An exposed protein surface that mixes acidic, basic and greasy side chains poses a chemical problem: a binder must cover the greasy parts without stranding charges away from water. Here that surface belongs to the [ribosomal protein bS18]-alanine N-acetyltransferase of Enterococcus, and the binder is a helical miniprotein of 68 residues. All structures and outcomes come from computation on the modelled interface, with none measured in an experiment.

Target sequence: MDELAEKIWAISQAAYTYDAPWSVEQFASDMQLAHSHYFIEETAGKAAFLGFHQVCDEIEITNIATQIKGQGFGQQLMNRLLEYAKAQQIASIFLEVRASNQEARLFYKKFGFLEIGRRKNYYQHPQEDAVLMSLKVGKANE

Starting binder: MEREFLEAILENAFKQANNVEEAFEFYDRMLELLAEFGSEEDEELFKELYKKFFRKYRWEWRRELRQQ

The predicted pose of the binder on its target:
Amino acid sequence: MDELAEKIWAISQAAYTYDAPWSVEQFASDMQLAHSHYFIEETAGKAAFLGFHQVCDEIEITNIATQIKGQGFGQQLMNRLLEYAKAQQIASIFLEVRASNQEARLFYKKFGFLEIGRRKNYYQHPQEDAVLMSLKVGKANE
Amino acid sequence: MEREFLEAILENAFKQANNVEEAFEFYDRMLELLAEFGSEEDEELFKELYKKFFRKYRWEWRRELRQQ
Repeated sequence: MDELAEKIWAISQAAYTYDAPWSVEQFASDMQLAHSHYFIEETAGKAAFLGFHQVCDEIEITNIATQIKGQGFGQQLMNRLLEYAKAQQIASIFLEVRASNQEARLFYKKFGFLEIGRRKNYYQHPQEDAVLMSLKVGKANE
Repeated sequence: MEREFLEAILENAFKQANNVEEAFEFYDRMLELLAEFGSEEDEELFKELYKKFFRKYRWEWRRELRQQ
């Protein structure tokens, strides 16, 4: 039984107003990939996670979700990712976000992500454009 | 070794990929082959080109897989 995948899925379900984008089986499958990484933050019975893929010197954020907003989980997860990226000499971090999700877009811009493109009808249920964002990461050491 | 040859291989691999898992498997297999039979320069060229085509897959070609 993939207890961790069920936990991550439950966090994603709590975070979305609609159905979560991935099933438990999809999280479990992704977690088995050598290129996939997951960070989990838990405090006082609340949890959040960030999932990402790493290949070469690039990272793609695949999922980020928190059971409760306004508790600093997003900040904690992103800080942890940025520390990891610097330590791993990652050059760039990418993500996609629904064009209508202004809260998320502002959140990522706070960390220095720039909007670098737009992809028509990338998302379904409902159909919607994606905004592609990237962050160029400086080297972690000298 | 030859940039154009590697570019053709990479373009085909990413256009044939049904999901990101296949793209990762291709990367791992190619690095294993280059580590055993190639040079460090071959590995660095492959990594450079892989990034280029993975960005195209991510941004341009994966769209068709998502709309289904």

At the start, the binder's second helix lies against target L33, H35, H53 and V55. Its third helix runs past target V55 and C56 and offers basic side chains to the acidic D57, E58, E60 and E96. Every swap is made in the binder, and each variant is compared with the reference, the best design so far.

## Positions 21, 28 and 51

What happens with E to K at position 21, D to M at 28 and K to F at 51? Predicted affinity falls sharply. In the reference, E21 rests on target L33, D28 hydrogen-bonds to target H35, and K51 forms a salt bridge with target D57. The variant has no reliably modelled pose. Methionine and phenylalanine cannot reproduce those polar links, a plausible cost, though no swap is isolated.

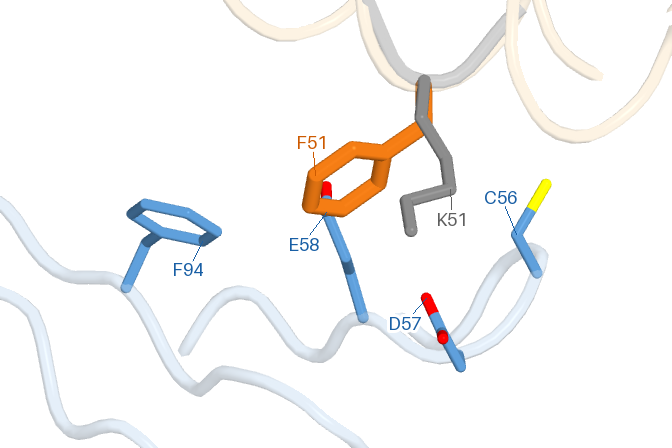
K to F at 51 near target C56, D57 and E58, with the old side chain gray, the new one orange and the target blue. Only one of the repeated predictions is pictured each time, with dashes for its possible hydrogen bonds; a bond that most other predictions lack is treated as absent in the text.

## Positions 27 and 65

How does the binder fare with Y to L at position 27 and L to M at 65? Predicted affinity rises, and this variant becomes the reference. The pose shifts: L27 gives up the tyrosine's contacts with target H35, V55 and C56, and binder V20 and F24 leave target H53. M65, unlike the leucine, reaches target W22 and Q26, with a backbone hydrogen bond to Q26. Flexible methionine suits an aromatic neighbor, but either swap could drive the gain.

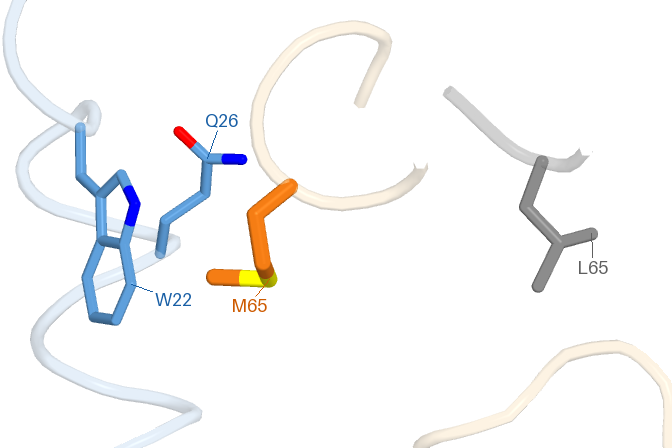
L to M at 65 beside target W22 and Q26.

## Positions 21 and 31

What follows from E to L at position 21 and L to S at 31? There is a large fall in predicted affinity. No dependable pose emerges. E21 touches target L33 and, in this reference, hydrogen-bonds to target S29, which a leucine side chain cannot do. L31 has no lasting target contact, so serine might instead disturb the binder's own packing.

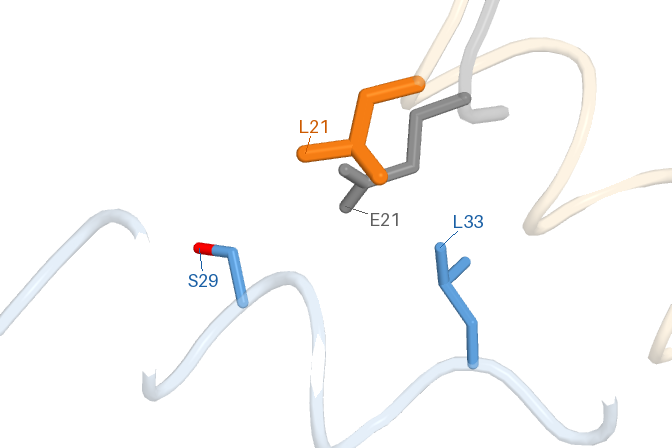
E to L at 21 near target S29 and L33.

## Positions 47 and 61

What do K to R at position 47 and W to Y at 61 do? Predicted affinity falls. K47 lies against target C56, whereas arginine only grazes it. W61 covers target W22, H53 and T62; tyrosine keeps H53, meets L33 and hydrogen-bonds to D30, but leaves W22 and T62. The new polar link may not repay the lost packing.

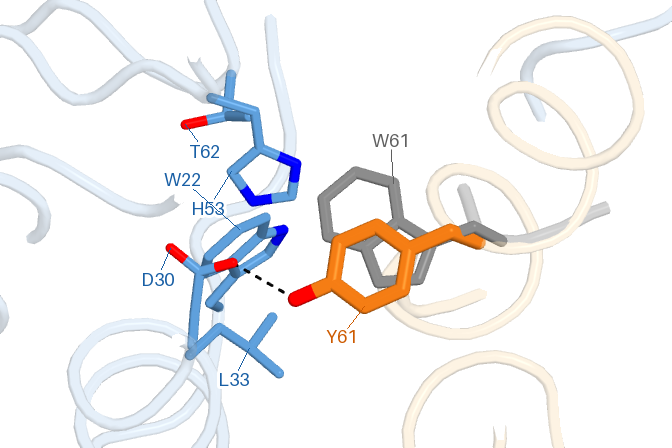
W to Y at 61 among target W22, D30, L33, H53 and T62.

## Positions 21, 28 and 55

What comes of E to V at position 21, D to Q at 28 and R to L at 55? Predicted affinity falls steeply, and the model finds no convincing pose. Valine cannot keep E21's hydrogen bond to target S29, nor leucine R55's salt bridge to target E58. Glutamine alters the reach and charge of D28, the partner of target H35. Any of these could contribute.

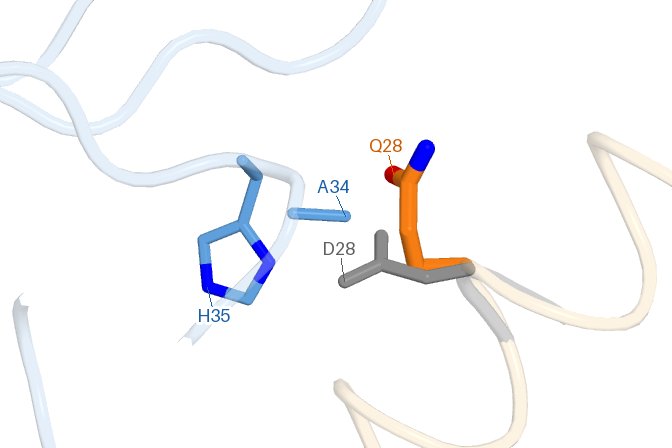
D to Q at 28 beside target A34 and H35.

## Positions 20, 45 and 59

What is the effect of V to F at position 20, L to E at 45 and W to M at 59? Predicted affinity rises, so all three carry forward. F20 reaches target H53, which valine no longer touches, and binder F24 settles onto target L33, H53 and V55. M59 keeps the tryptophan's contacts with target E96, R119 and Y122, adding L132 and a backbone hydrogen bond to Y122. Position 45 stays clear of the target. Better packing at both spots is a likely explanation.

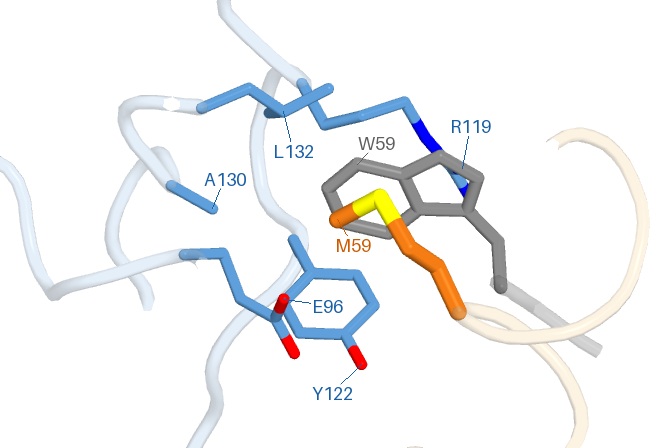
W to M at 59 among target E96, R119, Y122 and L132.

## Positions 61 and 63

How do W to I at position 61 and R to K at 63 play out? The variant suffers a large fall in predicted affinity. Its pose is too uncertain to read. R63 lies on target Y122 and hydrogen-bonds to its backbone, despite the like charge of target R119 nearby. W61 has no persistent target contact in this reference, so the contacts cannot assign the loss.

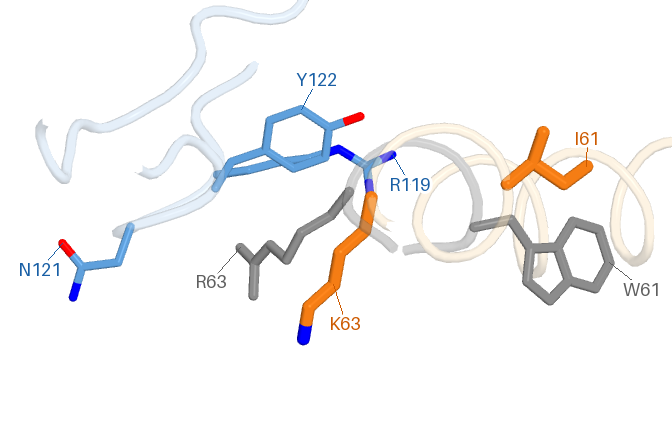
R to K at 63 and W to I at 61, with target R119, N121 and Y122.

## Positions 39, 56 and 67

What about S to T at position 39, K to E at 56 and Q to N at 67? Predicted affinity falls a long way. Position 39 remains off the interface, E56 gains a salt bridge to target R119, and N67 sits more fully against target Q124. Yet binder F24 loses target L33 and H53, which may outweigh those gains.

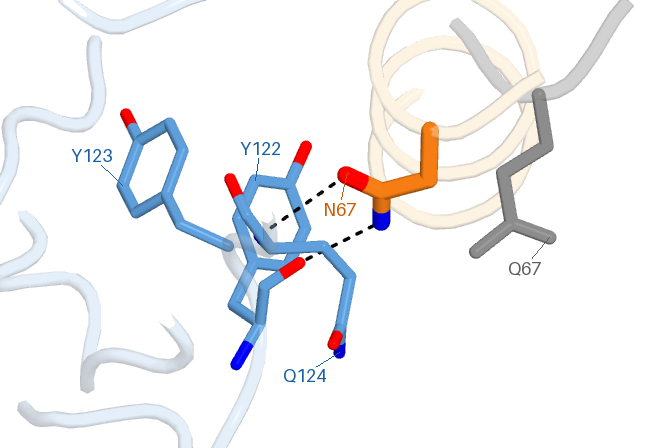
Q to N at 67 near target Y122, Y123 and Q124.

## Positions 25 and 59

Where do E to A at position 25 and M to W at 59 lead? To a sharp fall in predicted affinity. A25 only brushes target L33, where glutamate had no steady contact. Tryptophan touches the same target residues as methionine but lacks the backbone hydrogen bond to Y122, and binder F20 and F24 both leave target H53. The rigid ring may seat the helices less well, though alanine could share the blame.

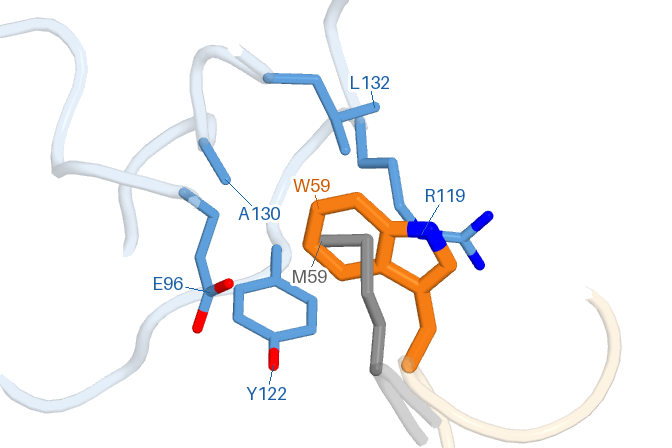
M to W at 59 among target E96, R119, Y122 and L132.

## Positions 16 and 63

What results from Q to E at position 16 and R to K at 63? Predicted affinity again falls heavily, with no trustworthy pose. Q16 has no regular target contact, while R63 holds target Y122. Lysine offers fewer hydrogen-bond donors than arginine, but this pair cannot show whether that matters.

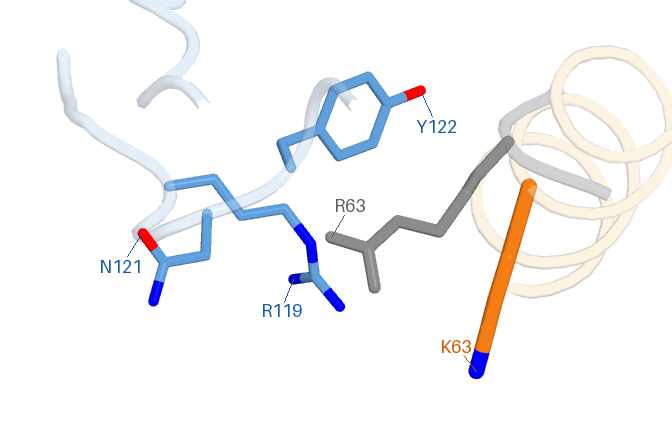
R to K at 63 near target R119, N121 and Y122.

## Positions 17 and 67

How does the design respond to A to I at position 17 and Q to N at 67? Predicted affinity rises, and both swaps join the reference. Loop position 17 stays off the target, position 67 skims target Q124 before and after, and binder L27 loses a contact with target C56. The contacts do not explain the gain.

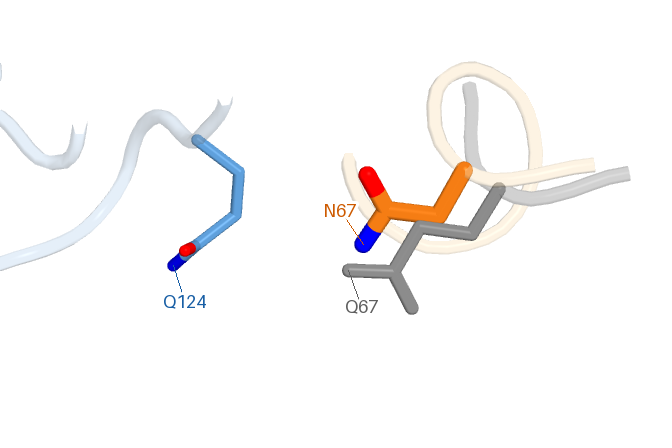
Q to N at 67 beside target Q124.

## Positions 54, 56 and 63

What happens with F to S at position 54, K to E at 56 and R to K at 63? Predicted affinity falls markedly. F54 covers target V55, which small, polar serine hardly reaches. E56 pairs with target R119 and K63 stays on target Y122, but the pose shifts and binder F20 and F24 lose target H53. Uncovering the greasy valine is a plausible cause.

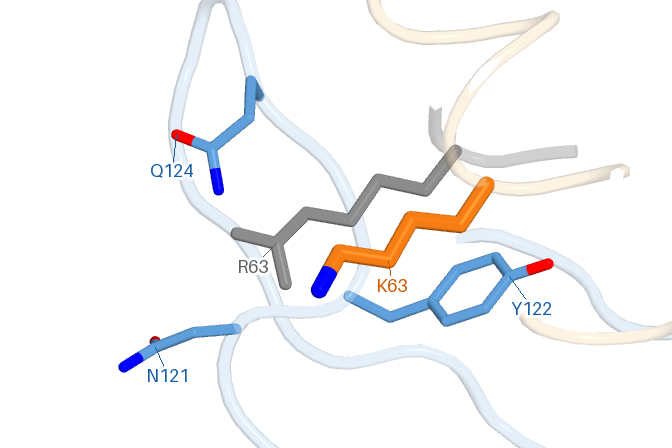
R to K at 63 near target N121, Y122 and Q124.

## Positions 10 and 56

What do L to V at position 10 and K to E at 56 bring? A steep fall in predicted affinity. Neither position holds the target before or after, yet binder F20 and F24 leave target H53, and binder R66 loses its hydrogen bond to the target Y122 backbone. Valine is smaller than leucine and less comfortable in helices, so it may unsettle the fold.

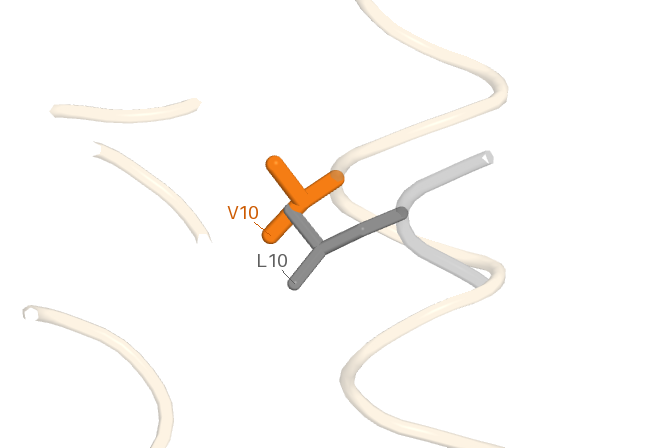
L to V at 10, with no target residue close enough to draw.

## Positions 43 and 63

What is the result of E to I at position 43 and R to K at 63? Predicted affinity is essentially unchanged, and the reference stays. Position 43 remains away from the target. K63 still lies on target Y122, shedding both the backbone hydrogen bond and the close approach to target R119. Those effects may cancel, suggesting that lysine alone does not explain the earlier falls.

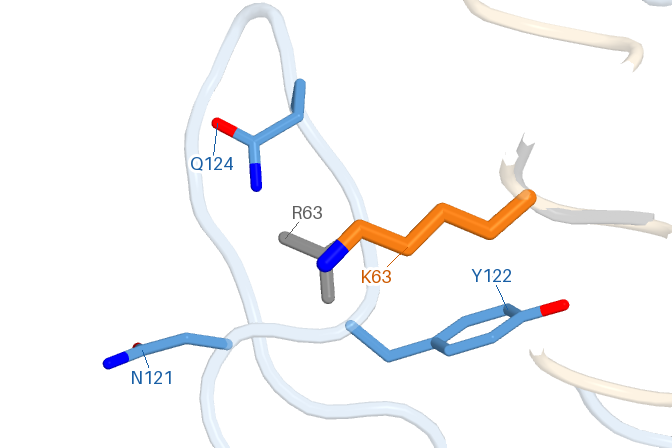
R to K at 63 with target N121, Y122 and Q124.

## Positions 50, 55 and 66

What follows Y to L at position 50, R to W at 55 and R to I at 66? Predicted affinity falls substantially. L50 loses the tyrosine's contact with target V55, and binder F24 leaves V55 too. W55 touches target F94 and L132 but forfeits the salt bridge to E58. I66 stays on target Y122 and Y123 without arginine's hydrogen bond. The extra greasy surface apparently cannot offset these losses.

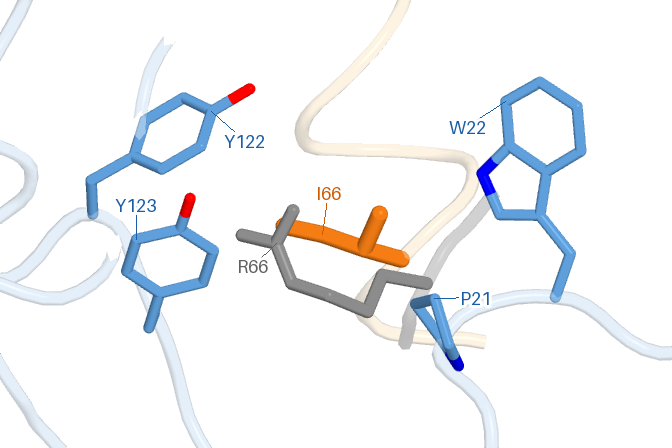
R to I at 66 near target P21, W22, Y122 and Y123.

## Positions 56 and 63

How do K to E at position 56 and R to K at 63 fare as a pair? Predicted affinity holds about level, so neither is kept. E56 makes no lasting target contact, and K63 rests on target Y122 without the hydrogen bond. Adding F to S at 54 to this pair gave a large fall, which singles out F54 as important in that setting. The result also casts suspicion on valine at 10.

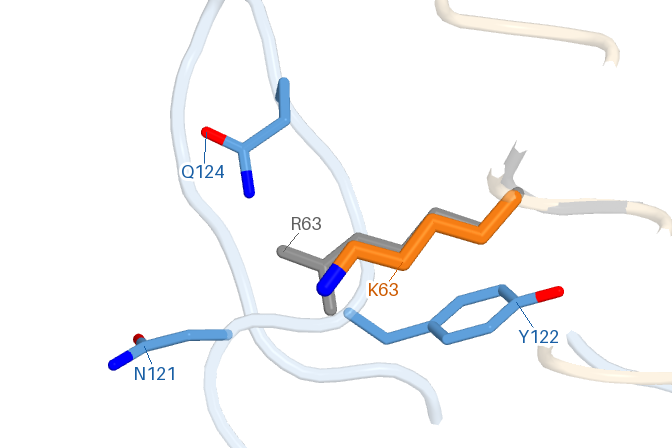
R to K at 63 beside target N121, Y122 and Q124.

## What this target wants

The best design carries I17, F20, L27, E45, M59, M65 and N67. Its predicted affinity is far above that of the start, and its interface is modelled with confidence.

Final binder: MEREFLEAILENAFKQINNFEEAFEFLDRMLELLAEFGSEEDEEEFKELYKKFFRKYRMEWRREMRNQ

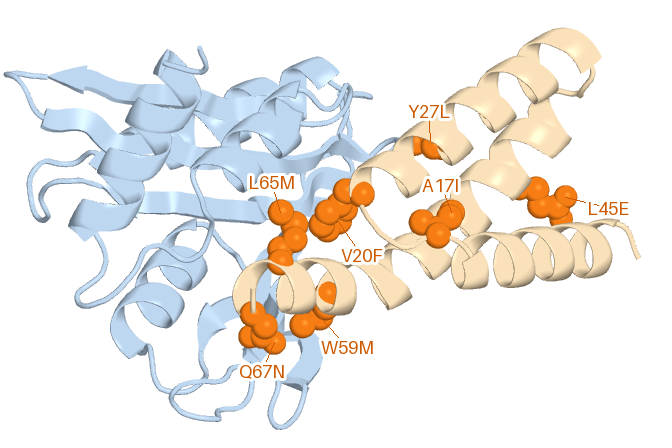
The final complex, with the target pale blue, the binder pale orange and the side chains that differ from the start as orange spheres.

The predictions favor aromatic binder side chains over the target's L33, H35, H53 and V55 patch: F20, F24, Y50 and, with the most direct evidence, F54. They favor basic K51, R55, R58 and R62 facing target D57, E58, E60 and E96, and D28 hydrogen-bonded to target H35. Flexible methionines fit at 59, by target Y122 and L132, and at 65, by target W22 and Q26. Binder R63 and R66 hold target Y122, with lysine tolerated at 63.

The predictions argue against a small polar residue at 54 and, less certainly because those swaps came in groups, against greasy replacements for polar partners or replacing binder E21, L10 or W61. A new salt bridge to target R119 is no sure gain: the variants that form one from position 56 also lose packing on target H53, and their predicted affinity falls.